Scientist: The target is the CRISPR type III-B/RAMP module-associated protein Cmr5 from Acidithiobacillaceae.

Target sequence: MKLRQSDIAAQAIKCVERAQRDRQIFAEYGTRANSFPSMIVQVGIAQALGFLRAKSGHGNTLERAYDQYYHDLLELARIAIPEAPSNAEGFYNSVLQAELGEYRRLSQIILDASVWLKRICQGADHKGVEK

Starting nanobody, numbered sequentially along the chain: QVQLQESGGGSVQAGGSLTLSCAASGYTFSSSHMGWFRQAPGKENEGVAAIAIKNGFTTYADSVKGRFTISRDNAKDTVYLRMNSLKPEDTAIYYCASWVEDEETGDITVYWGQGTQVTVSS

The predicted pose of the binder on its target:
């Protein structure tokens, strides 16, 4: 493993530890982390991020879990994209505006970040069937 | 079984307009996201527009923003793509897609339509 992957793994651990502070949030967060790489592959990164954005909110547990996952995913991806906007809306817009070569690069980086969050969540997995 | 039926494709001069329709059957329409993808010859499949059926939240590719509008008619289980100010580079096969997440399992399911041709001549 190279230095950049080590930094991404460390940040993914921090993101998941943060999510674990609220057991109800983490149950939903872990479910999103487990499935999201598949959505990227099936509908592409722009539509997959739009899905997270549409589901994010500050109301119920599920909305907050989507919101936290969405922001953590983009925070993790920014490790590999230091020029990316620091806020989620700016980052999202940069993906939508990217030319083909840049779009492919962003897609791979964000997919890789989503796989790291999935791996770390599975290793920390205590998602209950209570939800 | 989920089925998506596209309609409204055709040929139009540059600057013209078309409206695509996608009628869904065989599942709960209100819990899905639906959208349009396009593929031009020799090019990758591109997401064009999507709508969250439950709350109406929309997403657009930058190349169509301001020209295309996605909308829904929940009574008819149908989404529409209104395409204005069409350009030759909009020429492609347009596919309707629907995707849902099972909120309990997280499983993602994506359904695709057959596609409808849109041709924009200069």

Every structure and binding effect here is a computed prediction, not a measurement.

Assess whether Glu101→Val/Gly106→Gln, both in the nanobody's CDR3, damages predicted binding.

Colleague: It does; binding suffers badly. In the starting design, our reference until something beats it, Glu101 forms a salt bridge with target Arg32, hydrogen-bonds to Ser35 and Tyr66, and touches Phe51. Gly106's backbone also bonds to target Ser35. The variant has no reliable pose. Valine cannot make glutamate's polar contacts, but either mutation could be responsible.

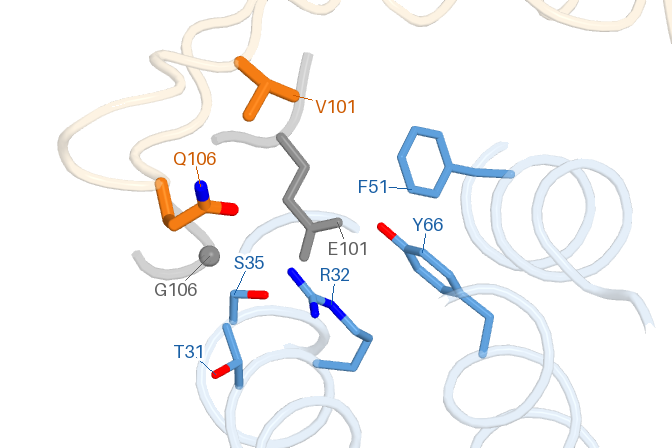
Glu101→Val/Gly106→Gln laid onto the earlier pose near target Arg32, Ser35 and Tyr66, with old side chains gray, new ones orange and target residues blue. Throughout, dashed lines are the polar contacts of just the one model drawn; the discussion ignores those that don't recur across predictions.

Scientist: Up, down, or flat: predicted binding after Glu103→Asp in CDR3?

Colleague: Down, sharply. Glu103 pairs with target Lys55, rests against Leu62 and bonds to Arg32 through its backbone. Aspartate keeps the charge but is one carbon shorter, so reach may matter, though the variant's placement is too uncertain to tell.

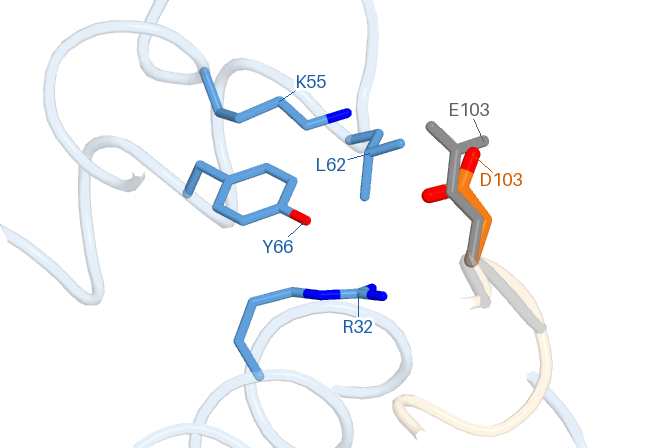
Glu103→Asp beside target Arg32, Lys55 and Leu62.

Scientist: Is Thr59→Tyr/Ile108→Trp predicted to bind more strongly than the reference?

Colleague: No, weaker. Thr59 in CDR2 hydrogen-bonds to target Tyr92, and Ile108 in CDR3 lies against target Ser35 and Met39. With both enlarged, no convincing pose emerges. Crowding is plausible at either site.

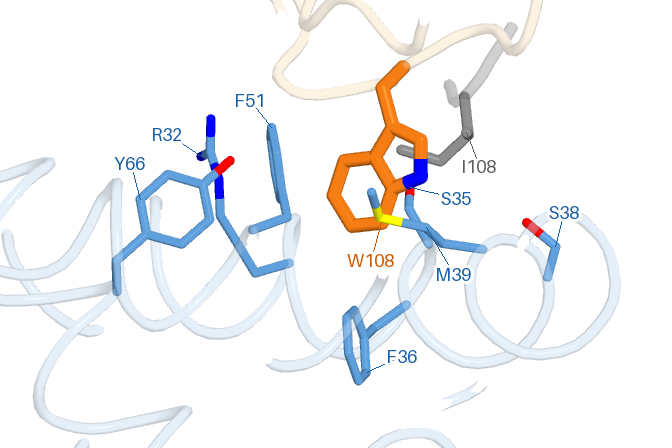
Ile108→Trp among target Ser35, Met39 and Phe51.

Scientist: Assess whether His33→Tyr/Trp99→Met harms modeled binding.

Colleague: It doesn't; binding improves, and this becomes the reference. In CDR1, His33 touched only target Phe51, whereas tyrosine covers Gly50, Phe51 and Ala54. In CDR3, methionine keeps tryptophan's contacts with target Met39, Val43 and Phe51 but loses Gln47. Nanobody Ile108 now reaches Phe51 too. Glu101 gives up its bond to target Ser35, and Glu103 its links to Arg32 and Lys55. Better nonpolar packing may outweigh those losses, though this round cannot divide the credit.

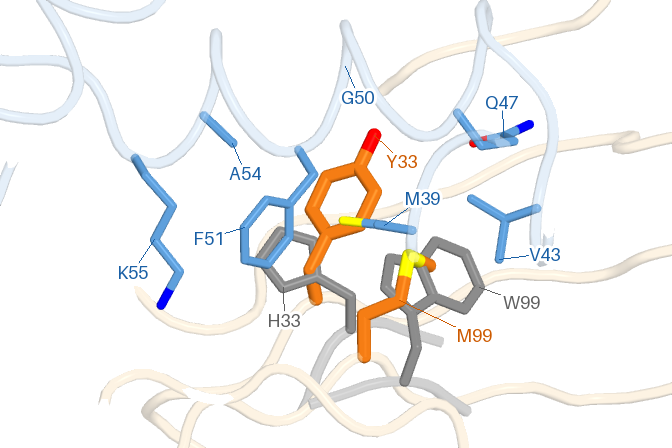
His33→Tyr/Trp99→Met against target Met39, Val43, Gly50, Phe51 and Ala54.

Scientist: Up, down, or flat: expected binding after Glu101→Ser?

Colleague: Down. In the reference, Glu101 forms salt bridges with target Arg32 and Lys55, and both packs against and hydrogen-bonds to Tyr66. Serine retains only the hydrogen bond, suggesting that this basic patch favors a long, negatively charged side chain.

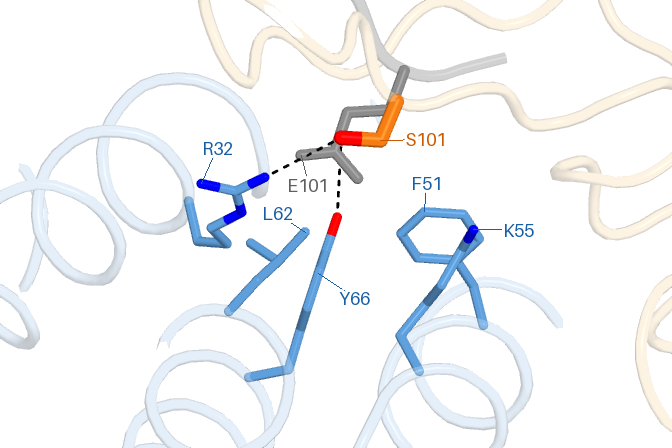
Glu101→Ser near target Arg32, Lys55 and Tyr66.

Scientist: Is the CDR2 variant Phe57→Ser a stronger predicted binder?

Colleague: No, about equivalent, so Phe57 stays. Its ring lies against target Arg53 and Ala54, while serine makes no lasting contact. That packing apparently contributes little.

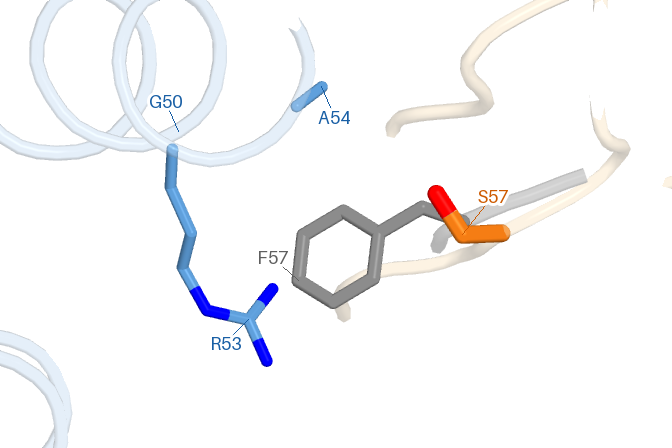
Phe57→Ser beside target Arg53 and Ala54.

Scientist: Assess whether Tyr33→Asp weakens computed binding.

Colleague: It does, severely. The ring that covered target Gly50, Phe51 and Ala54 is gone, and no dependable pose remains. Burying a charge against that nonpolar surface would probably be costly.

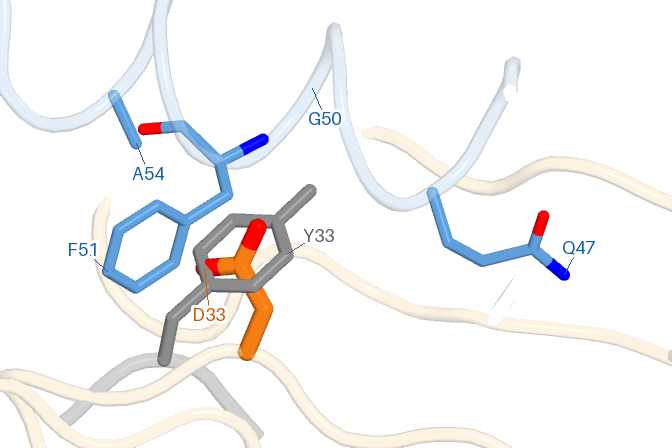
Tyr33→Asp facing target Gly50, Phe51 and Ala54.

Scientist: Up, down, or flat: predicted binding after the reversion Met99→Trp?

Colleague: Down, by a lot. Tryptophan touches target Met39, Val43 and Phe51 as methionine does and adds Gln47, while nanobody Ile108 loses target Ser35. Those contacts hardly explain so large a drop. The reversion does show that Met99 matters alongside Tyr33, perhaps because a flexible chain fits there better than a rigid double ring.

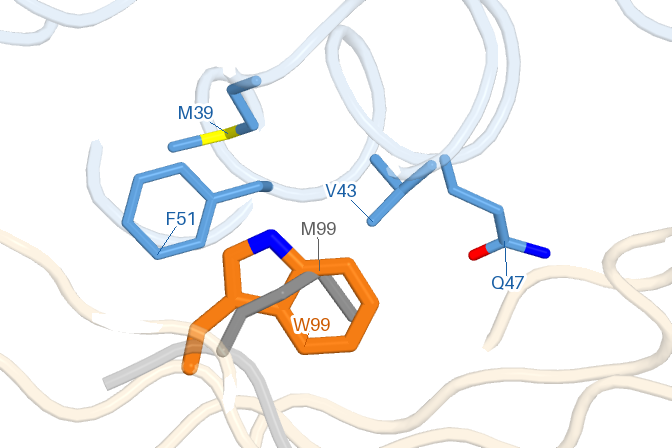
Met99→Trp among target Met39, Val43, Gln47 and Phe51.

Scientist: Should Ala50→Ile/Val110→Ile bind more strongly than the reference?

Colleague: No, it is predicted to be far weaker. Ala50 in CDR2 only grazes target Gln47, and Val110 in CDR3 sits against target Gln42 and Val43. The variant cannot be placed with confidence. One or both sites may lack room for isoleucine.

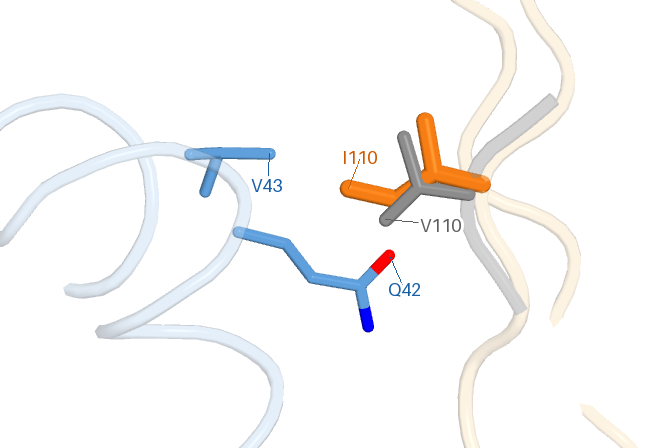
Val110→Ile laid onto the earlier pose beside target Gln42 and Val43.

Scientist: Assess whether Thr59→Ser damages modeled binding.

Colleague: It doesn't; binding is stable, and the reference stands. Serine keeps the hydroxyl and its hydrogen bond to target Tyr92, although nanobody Phe57 slips off target Ala54. Threonine's methyl group seems dispensable.

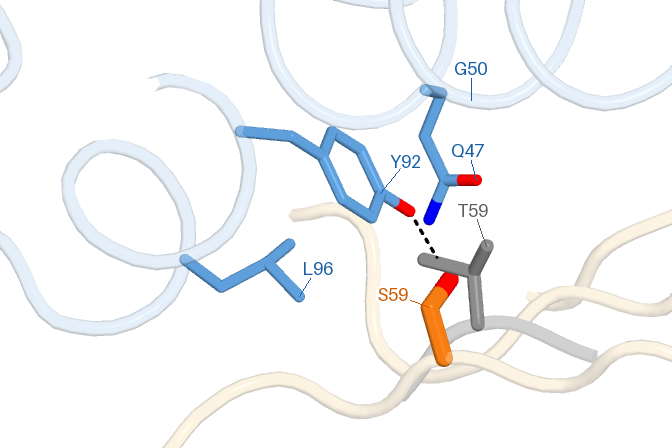
Thr59→Ser near target Tyr92 and Leu96.

Scientist: Up, down, or flat: computed binding after Tyr33→Ser/Thr105→Asn?

Colleague: Down. Ser33 keeps target Phe51 but loses Gly50 and Ala54. CDR3 position 105 only brushes target Thr31 with either side chain. Nanobody Asn55 gains a hydrogen bond to the target's Ala54 backbone, yet this doesn't compensate. The missing ring is the likelier cause, though it isn't isolated.

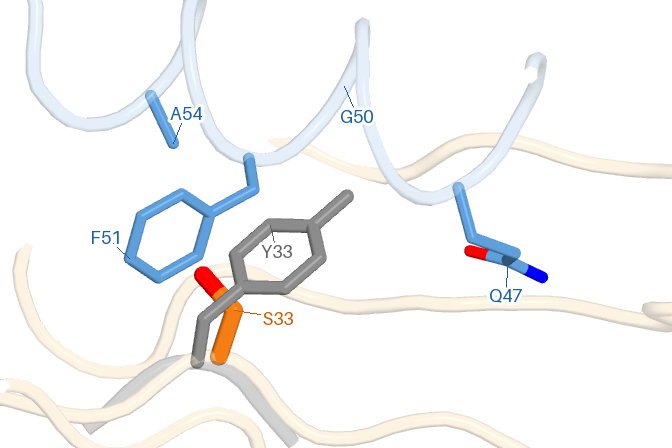
Tyr33→Ser facing target Gly50, Phe51 and Ala54.

Scientist: Is Tyr33→Val/Ala50→Gly a stronger binder in the predictions?

Colleague: No, weaker. Valine is nonpolar but reaches only Phe51 of tyrosine's three target partners, while Gly50 of the nanobody, like alanine, hardly meets target Gln47. Nanobody Phe57 also loses target Ala54, and Thr59 its bond to Tyr92. Shrinking both residues may leave this region underfilled.

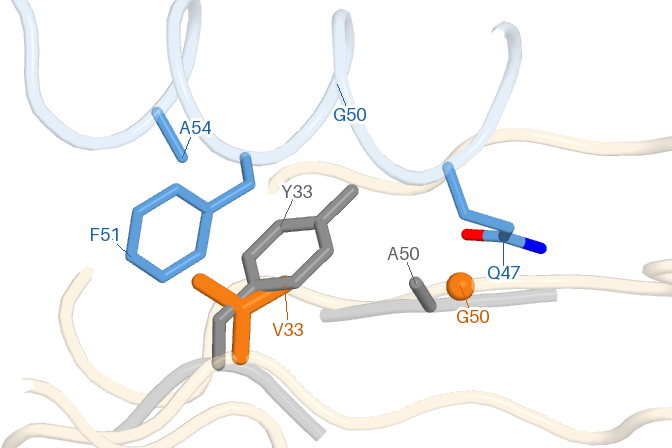
Tyr33→Val/Ala50→Gly near target Gln47, Phe51 and Ala54.

Scientist: Assess whether Thr59→Leu hurts predicted binding.

Colleague: It doesn't; binding holds about level, so Thr59 stays. Leucine trades the hydrogen bond to target Tyr92 for packing against Gln47, Tyr92 and Leu96, while nanobody Ile108 loses target Met39. Either a small hydroxyl or a moderate hydrophobic side chain seems acceptable here.

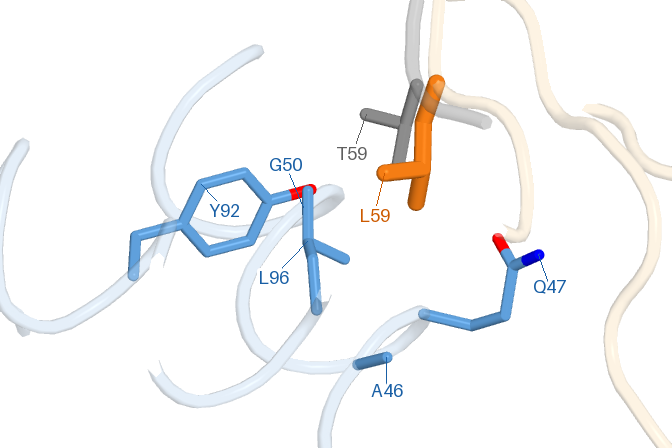
Thr59→Leu beside target Gln47, Tyr92 and Leu96.

Scientist: Up, down, or flat: expected binding after Tyr33→Thr/Asp107→Asn?

Colleague: Down. Thr33 holds only target Phe51. In CDR3, Asn107 hydrogen-bonds to target Ser35, which aspartate scarcely touched, but neighboring Ile108 loses its contact there. The decline fits the other small replacements for Tyr33, although Asn107 could contribute.

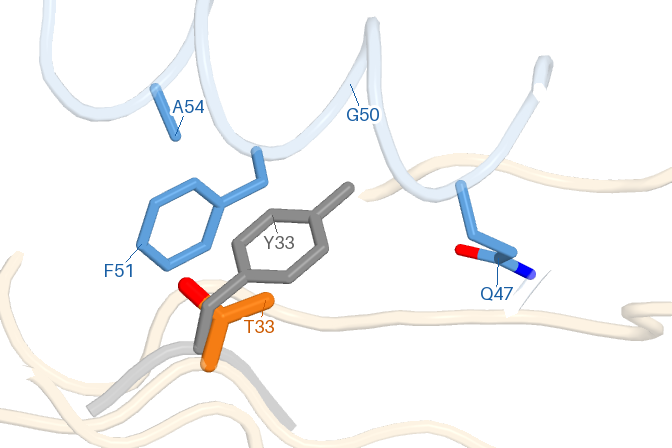
Tyr33→Thr facing target Gly50, Phe51 and Ala54.

Scientist: Is Tyr33→Gly predicted to be stronger than the reference?

Colleague: No, much weaker. Nothing replaces the ring against target Gly50, Phe51 and Ala54, and the model finds no trustworthy pose. With no charge introduced and no second mutation, this points to the ring's packing, though glycine may also loosen the loop.

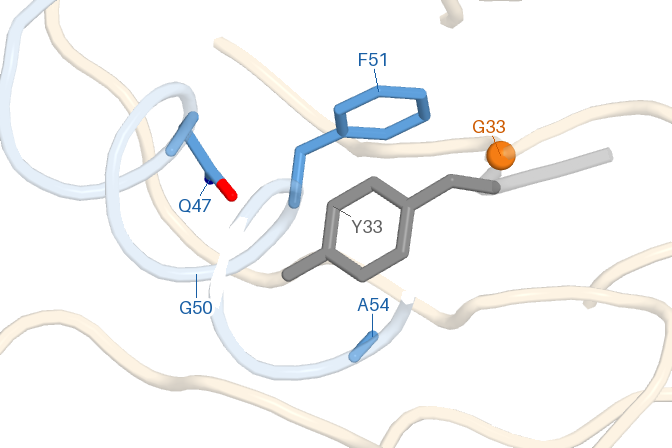
Tyr33→Gly opposite target Gly50, Phe51 and Ala54.

Scientist: Assess whether Ser31→Thr/Ala50→Asn damages computed binding.

Colleague: It doesn't; binding improves, and both mutations enter the reference. CDR1 position 31 keeps its backbone hydrogen bond to target Lys55, and position 50 still only skims target Gln47, so the local contacts don't explain the gain. Elsewhere, the backbones of nanobody Gly106 and Ile108 bond to target Arg32 and Ser35 respectively, and Val110 reaches Met39, while Phe57 loses Ala54. CDR3 may be seated better, but neither mutation can be credited alone.

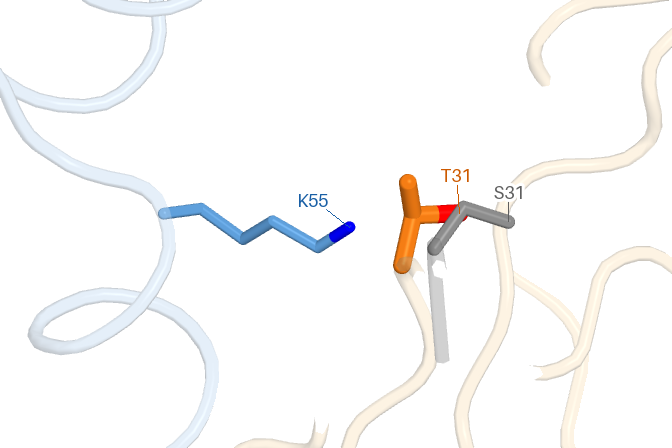
Ser31→Thr beside target Lys55.

Scientist: Up, down, or flat: predicted binding after Gly106→Val?

Colleague: Up, substantially, making this the new reference. Valine keeps glycine's backbone hydrogen bond to target Arg32. Nanobody Met99 gains target Gln47, and Ile108 gains Tyr66 while losing its backbone bond to Ser35. Valine shows no new contact of its own, so it may act by restricting CDR3 to a shape that packs well.

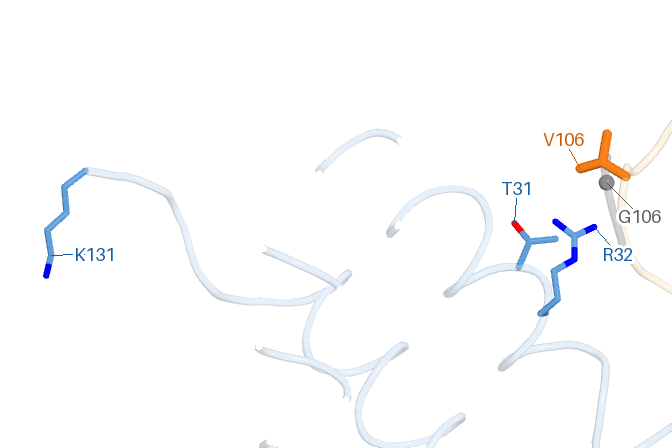
Gly106→Val near target Thr31 and Arg32.

Scientist: Which design comes out best overall?

Colleague: The one carrying Ser31→Thr/His33→Tyr/Ala50→Asn/Trp99→Met/Gly106→Val. It has a confidently modeled interface and is predicted to bind far better than the starting nanobody.

Its sequence: QVQLQESGGGSVQAGGSLTLSCAASGYTFSTSYMGWFRQAPGKENEGVANIAIKNGFTTYADSVKGRFTISRDNAKDTVYLRMNSLKPEDTAIYYCASMVEDEETVDITVYWGQGTQVTVSS

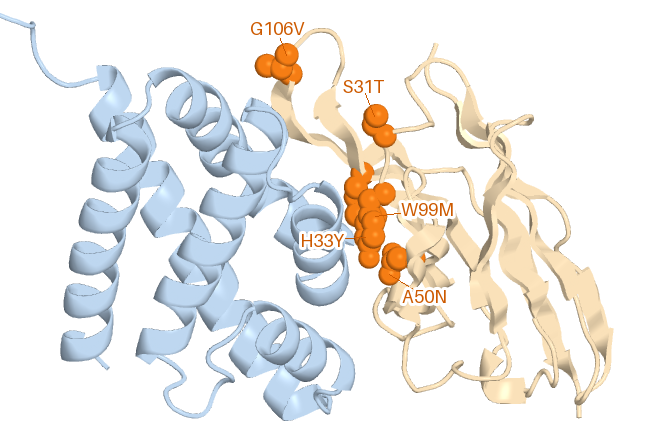
The whole final complex, with the target pale blue, the nanobody pale orange and side chains that differ from the start as orange spheres.

Scientist: What does this target want from a binder?

Colleague: The predictions favor close, mostly nonpolar packing on the helical surface around target Met39, Val43 and Phe51. On the nanobody, that means a broad ring at 33, flexible methionine at 99, and aliphatic Ile108 and Val110, with framework Phe37 and Trp112 also meeting target Val43.

Beside that surface, they favor glutamate at nanobody position 101, facing target Lys55 and Tyr66, and valine over glycine at 106, where the backbone bonds to target Arg32. Thr31 and Asn50 of the nanobody are supported only as a pair, while positions 57 and 59 look tolerant.

They argue against small or negatively charged residues at 33, tryptophan at 99 alongside Tyr33, and removing the charge at 101. Shortening Glu103 was costly in the starting design, and extra bulk at 108 or 110 deserves caution, although both appeared only in double mutations.